# Refining a minibinder against NrdI

Target, the NrdI protein: MKPIRILFISIEGNTRNFITHLTQFAEKQHSEDSEKPLIEATEISEQSDFEKETKDYFCFVPTYLDGGNGIDTGVKELMTNVMGEYIAYSTNRNHLIGVVGSGNKNFNEQYCLTAKRYASDYEAPFLADYELRGVPRDEPRVYNALLERLTEVVAEEA

Starting design, a 78-residue minibinder: PSEMEQLLYRLLGVMYRIRARPTPEDVAEMERLVDQLEPFAPKPIFAHMLVEELREYGTADPEQVVRKLEEFLAVRAQ

Predicted complex (target, then binder):
Amino acid sequence: MKPIRILFISIEGNTRNFITHLTQFAEKQHSEDSEKPLIEATEISEQSDFEKETKDYFCFVPTYLDGGNGIDTGVKELMTNVMGEYIAYSTNRNHLIGVVGSGNKNFNEQYCLTAKRYASDYEAPFLADYELRGVPRDEPRVYNALLERLTEVVAEEA
Amino acid sequence: PSEMEQLLYRLLGVMYRIRARPTPEDVAEMERLVDQLEPFAPKPIFAHMLVEELREYGTADPEQVVRKLEEFLAVRAQ
């Protein structure tokens, strides 16, 4: 069974923390059923070189916004531009098969805005969300969303 | 430090001078360093984005560029 490949960016450690726990959840799933894939996660940052992705991957991206004054200023995404540049590099967008977002629900309609924008811009589904660094019940829900999407993609390519 | 990192350190030095007082000579040197960075490969995403920023009309804010270079290079020195 090929692993679930994840590329993620983490600004304050929340995404990295969730990915660590999700990876541990995948290990437990795999130990109980060898058909359940492991997770292979790679952090993208300004320090990363651009690389051409040749295998399908999921993107995890948090939302950080500079909110306007409501009337004459729009919402501006902060700090995650590096992930957008990476996905846009070469043919990398062709291998993006789903996006998972995180954020703070106190932003209401703007919750997970960056992930939703990626899904729209790169034509990949917005699959799941979790708040901040997540809670244990988020792990099975997100893992299963990734697995269902991977199964769907494999069937389409057959 | 790598050849690419040596270019970034030289660029930081030029940006210190431009931040203090831009001169045509220092701006030309910045442009020469950007030209050397552009085709350089492999290079980190930071360097790519910095090249694009410094080539834009109106040149980026020198104070902000200095801070970004300092932060990036400090991480790599670890």

The site on NrdI combines a loop, E46 to F50, with a helix bearing V82, E85 and Y86, so hydrophobic and acidic side chains lie close together. From the binder's third helix, I45, H48 and M49 cover the area around target F50 and V82, while F46 meets target E46. From its fourth helix, F72, V75 and R76 gather around target Q47.

Every structure and effect on binding described here is computed, not measured. Each step modifies the current lead, the best design so far, and its changes carry forward only if predicted binding improves.

## Step 1: E5D+P22K+P44S

Binder E5, in the first helix, and P22, in a loop, have no lasting target contact, while loop residue P44 grazes target E46 to D49. Should these changes be made, recognition of the target is predicted to improve, so the variant becomes the current lead.

S44 lightly contacts target D49 and F50. Binder K43 gains a backbone hydrogen bond with target F50 and a salt bridge with E51, and binder H48 now hydrogen bonds to target E85. Binder I45 and M49 lose contact with target Y86 and E85, respectively, and binder R76 loses its hydrogen bond to Q47. Removing proline 44 may let the backbone settle differently, but no change is tested alone.

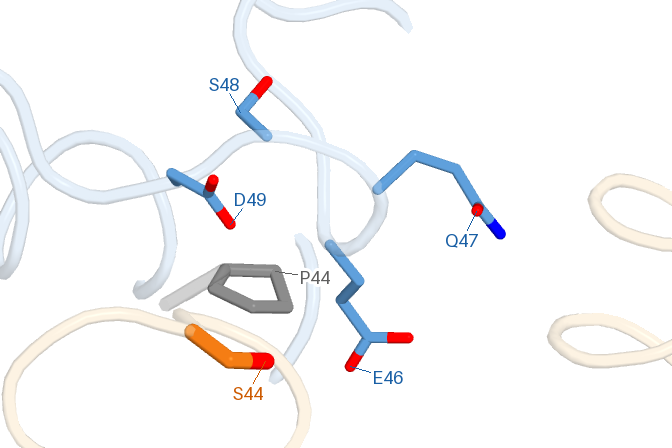
P44S beside target E46 to D49, with the old side chain gray, the new one orange and target residues blue. These views use one predicted model apiece and draw its polar contacts as dashes; the text counts only contacts that most of the models share.

## Step 2: K43F

K43, in the binder's second helix, rests against target D49 besides bonding with F50 and E51. The K43F variant is predicted to show weaker binding than the current lead.

Phenylalanine keeps the backbone hydrogen bond, which needs no particular side chain, but loses the D49 contact and the salt bridge. A positive charge probably suits this acidic stretch better.

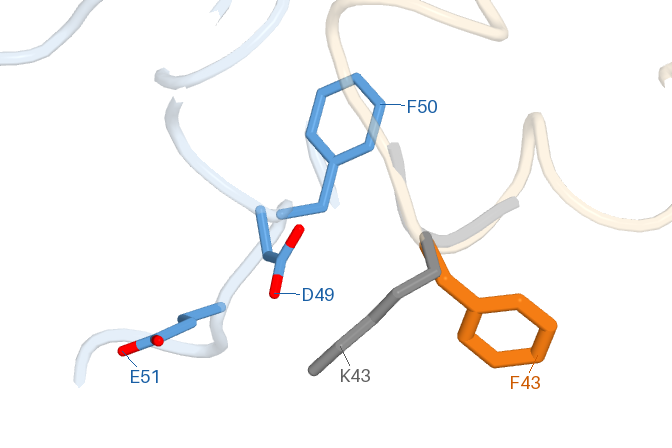
K43F with target D49, F50 and E51.

## Step 3: E71I

E71, in the binder's fourth helix, only brushes target Q47. Versus the current lead, E71I is predicted to bind far worse.

The variant cannot be placed reliably on the target. So faint an original contact does not explain so large a loss.

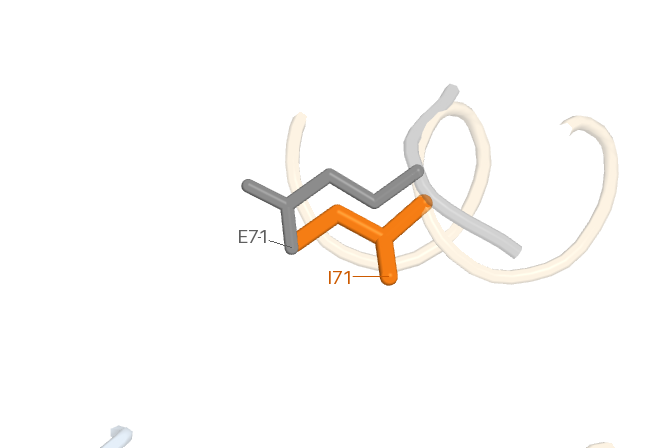
E71I laid onto the earlier design's pose, with no target residue close enough to draw.

## Step 4: H48R

Binder H48 lies against target F50 and hydrogen bonds to E85. Predicted binding after H48R is greatly reduced.

Arginine keeps the F50 contact and forms a salt bridge with E85, so the contacts do not explain the drop. Its long, flexible chain may be costly to fit where a compact ring sits. A new salt bridge is no guarantee of a better design.

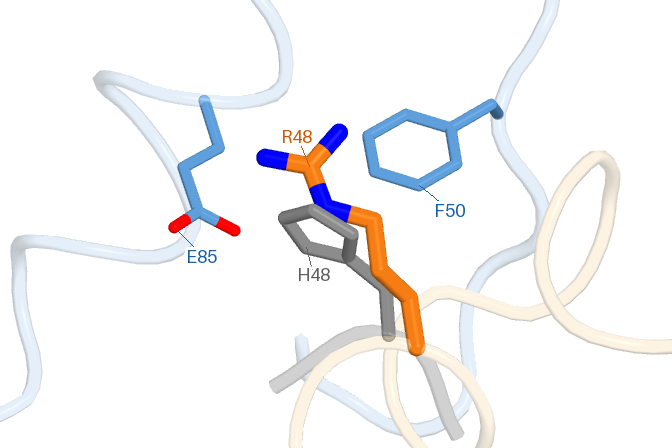
H48R with target F50 and E85.

## Step 5: A41K

A41, in the binder's second helix, makes glancing contact with target F50. Put simply, A41K is expected to make this binder stick less tightly.

Lysine also just skims F50, and binder M49 regains contact with target E85. Neither accounts for the loss, though the added charge finds no acidic partner.

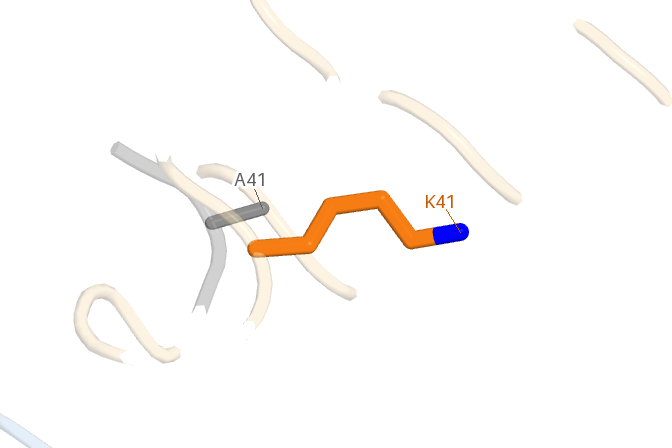
A41K, with no target residue near enough to show.

## Step 6: M49A

Binder M49 reaches from the third helix to target L78, N81 and V82. Benchmarked against the current lead, M49A ranks lower for predicted binding.

Alanine holds no persistent contact with the target. Its methyl group is probably too short to fill the space methionine occupies.

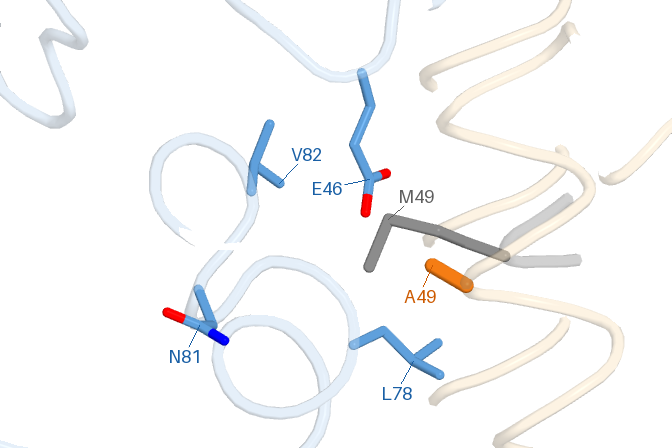
M49A with target E46, L78, N81 and V82.

## Step 7: P1M

P1, at the binder's amino terminus, has no stable target contact. With P1M, recognition of the target is expected to improve, and the change joins the current lead.

Methionine does not engage the target either, leaving the gain unexplained by contacts.

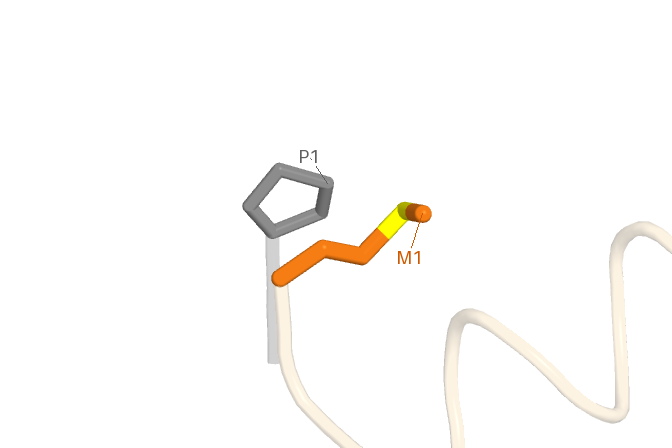
P1M, with no target residue within drawing range.

## Step 8: K43R+I45L+R76T

Binder K43 engages target D49, F50 and E51; binder I45 nestles among S48, D49, F50 and V82; and binder R76 grazes Q47. The variant is predicted to show far weaker binding than the current lead.

No dependable binding arrangement emerges. Leucine branches differently from isoleucine and may fit this central position poorly, but either of the other changes could be responsible.

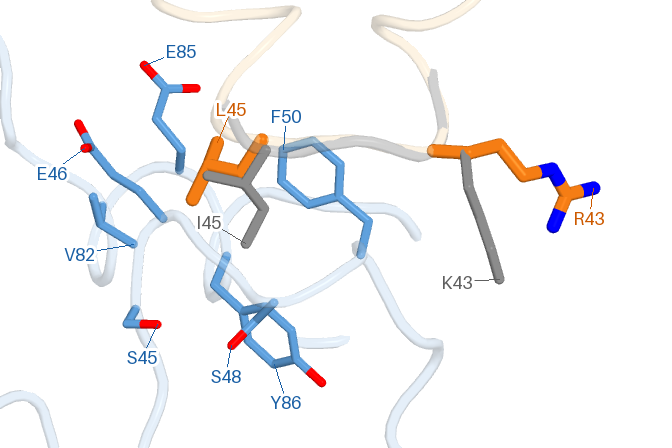
I45L and K43R laid onto the earlier design's pose, with target residues including S48, F50 and V82.

## Step 9: F72L

Binder F72 lies against target E46 and Q47, with a backbone hydrogen bond to Q47. Versus the current lead, F72L is expected to bind far worse.

The binder's placement becomes uncertain. Leucine is hydrophobic too, which suggests that the size or flat face of the ring matters.

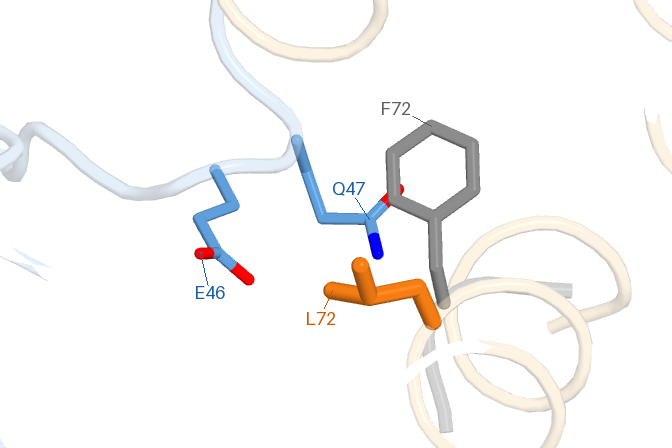
F72L overlaid on the earlier design's pose, beside target E46 and Q47.

## Step 10: F72S

The same binder ring, resting on target E46 and Q47, now gives way to serine. Computed binding after F72S is reduced.

Serine hydrogen bonds to Q47 but loses the ring's packing. Binder I45 trades its contact with target V82 for one with E46, and binder I45 and F46 gain backbone hydrogen bonds with target S48 and E46, respectively. These bonds may partly compensate, making the loss milder than with leucine.

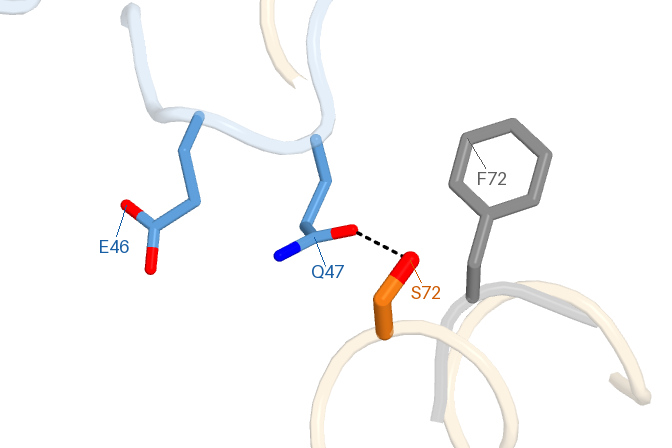
F72S with target E46 and Q47.

## Step 11: F46Y

Binder F46, in the third helix, leans on target E46. Put simply, F46Y is predicted to make the binder stick far less tightly.

Modelling yields no trustworthy complex. Tyrosine adds only a hydroxyl, so this spot may lack either room or a hydrogen-bonding partner for it.

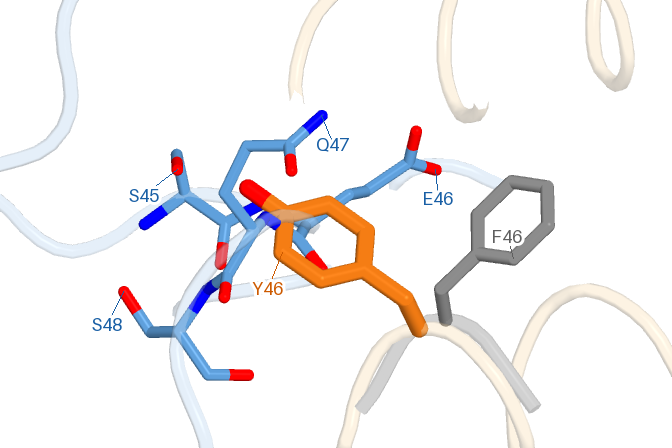
F46Y laid onto the earlier design's pose, beside target S45 to S48.

## Step 12: I45E+M49D+Y57M

In the binder's third helix, I45 contacts target S48 to F50 and V82, M49 now spans target M79 to V82 and E85, and Y57 has no regular partner. Benchmarked against the current lead, this variant ranks far lower for predicted binding.

It finds no well-defined position on NrdI. Putting two carboxylates into a hydrophobic patch bordered by acids is a plausible cause, although the three effects cannot be separated.

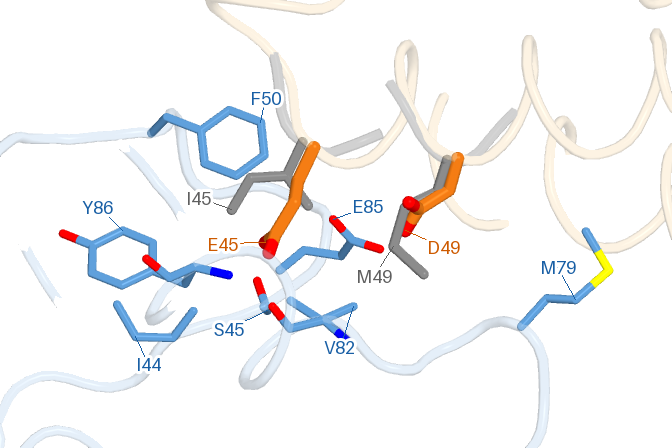
I45E and M49D overlaid on the earlier design's pose, with target residues including F50, M79, V82 and E85.

## Step 13: F72V

Valine replaces binder F72, the ring covering target E46 and Q47. Should this change be made, recognition is predicted to deteriorate sharply.

As with leucine, the complex is uncertain. Valine offers neither phenylalanine's broad surface nor serine's hydroxyl, which may be why both aliphatic replacements fare worse than serine.

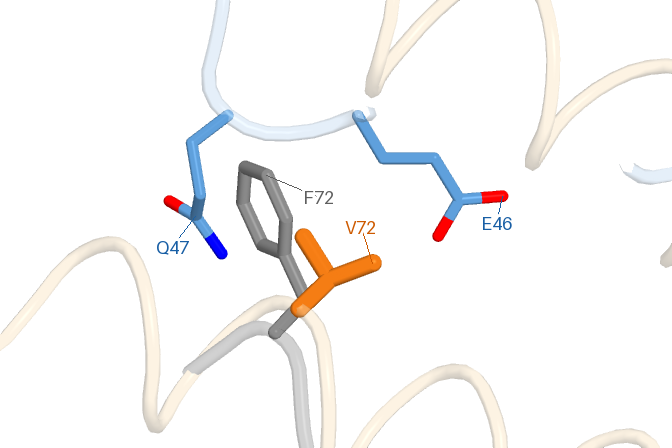
F72V laid onto the earlier design's pose, next to target E46 and Q47.

## Step 14: P42I+H48Y+F72N

P42, in the binder's second helix, skims target F50 and Y89. Binder H48 contacts target F50 and E85, and binder F72 covers E46 and Q47. The variant is expected to show much weaker binding than the current lead.

I42 and Y48 preserve their predecessors' contacts, including the hydrogen bond to E85. N72 resembles serine: it hydrogen bonds to Q47 and loses the packing, while the same backbone bonds appear at binder I45 and F46. The missing ring probably contributes, but its share is unknown.

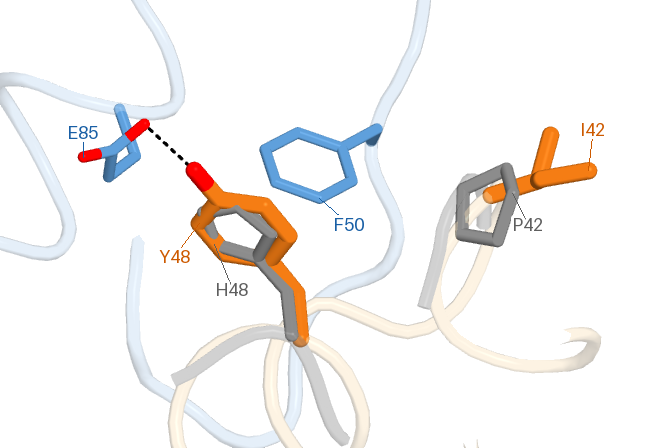
H48Y and P42I with target F50 and E85.

## Step 15: E53H

E53, in the binder's third helix, has only marginal contact with target M79. Versus the current lead, E53H is predicted to bind far better, and it is carried forward.

Histidine settles against target L78. Binder Y57 now reaches target V75 and K76, and binder I45 gains a backbone hydrogen bond with target S48. A largely neutral ring likely suits leucine better than a carboxylate does, and shedding negative charge may also help near this acidic site.

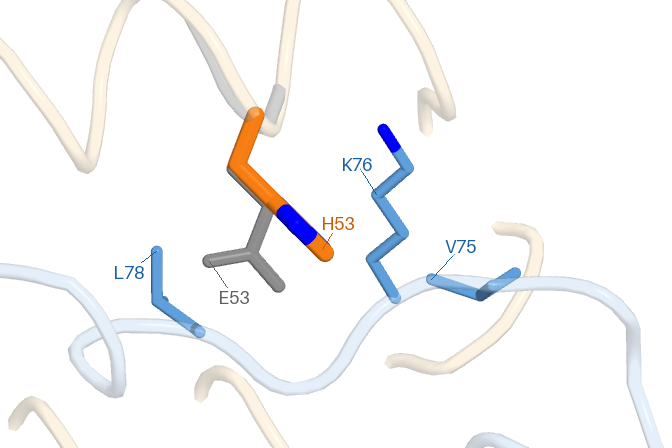
E53H with target V75, K76 and L78, the old binder laid onto the new pose.

## Step 16: S44A

Binder loop residue S44 lightly touches target S48, D49 and F50. Predicted binding after S44A is about unchanged, so the current lead keeps serine.

Alanine makes the same light contacts, and binder K43 gains a hydrogen bond to the backbone of target F50. The serine hydroxyl appears dispensable.

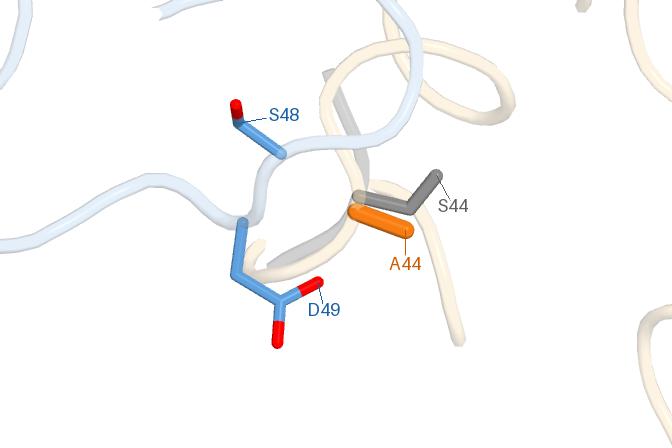
S44A with target S48 and D49.

## Step 17: Q64W

Q64, in the binder's fourth helix, hydrogen bonds to the backbone of target K76 and L78 and lies along E77 and L78. Put simply, Q64W is expected to make the binder stick much less tightly.

Tryptophan loses those bonds and contacts target V75 and M79 instead. Binder K68 gains a salt bridge with target E46, but binder H53, Y57 and D61 lose contact with target L78, K76 and V75, respectively. The bulky ring probably unsettles the fit along this loop.

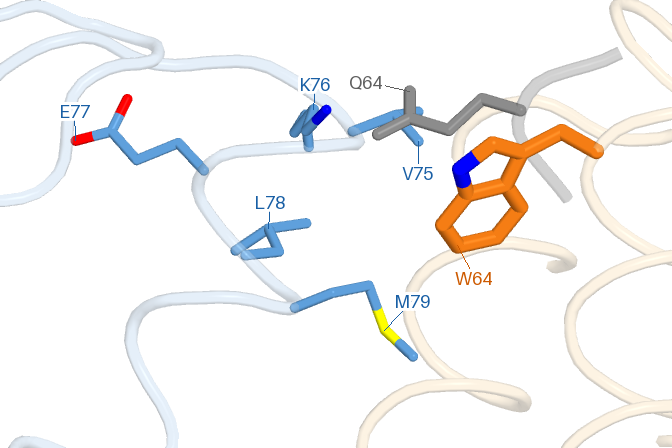
Q64W with target V75 to M79.

## Step 18: A60L

A60, in a binder loop, just reaches target V75. Benchmarked against the current lead, A60L ranks about equally for predicted binding and is not kept.

Leucine makes fuller contact with target V75, but extra hydrophobic surface here seems to add little.

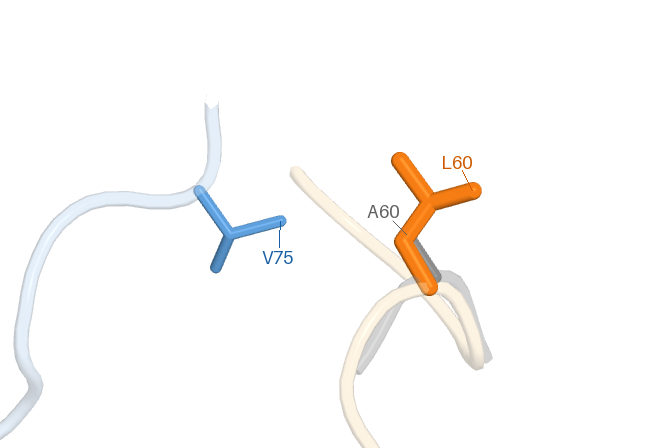
A60L with target V75.

## The final design

The best design carries P1M+E5D+P22K+P44S+E53H. It is predicted to bind far better than the start, and its interface is modelled with confidence.

Final sequence: MSEMDQLLYRLLGVMYRIRARKTPEDVAEMERLVDQLEPFAPKSIFAHMLVEHLREYGTADPEQVVRKLEEFLAVRAQ

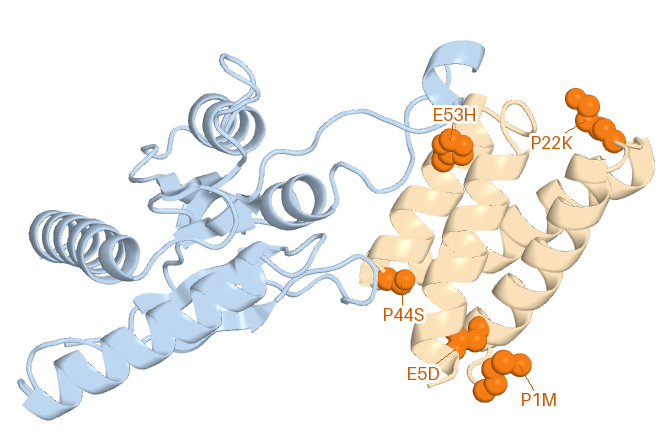
The final complex, with the target pale blue, the binder pale orange and side chains that differ from the start as orange spheres.

## What NrdI wants from a binder

The predictions favor a hydrophobic center, with binder I45 against target F50 and V82, binder F46 against target E46 and M79, and a long side chain such as M49 reaching M79, N81 and V82. Around it, they favor lysine at binder position 43 beside target D49, histidine at 48 between target F50 and E85, and phenylalanine at 72 over target E46 and Q47.

Along the target loop from V75 to M79, they favor histidine over glutamate at binder position 53, accompanied by packing from Y57 and by Q64's hydrogen bonds to the target backbone. Binder positions 44 and 60 tolerate alanine and leucine, respectively.

On the binder, the predictions argue against shrinking M49 or F72, adding a hydroxyl to F46, or putting arginine at 48 or tryptophan at 64. They also disfavor K43F and, less certainly, acids at 45 and 49. Even lightly contacting positions call for care, as the predicted losses with A41K and E71I show.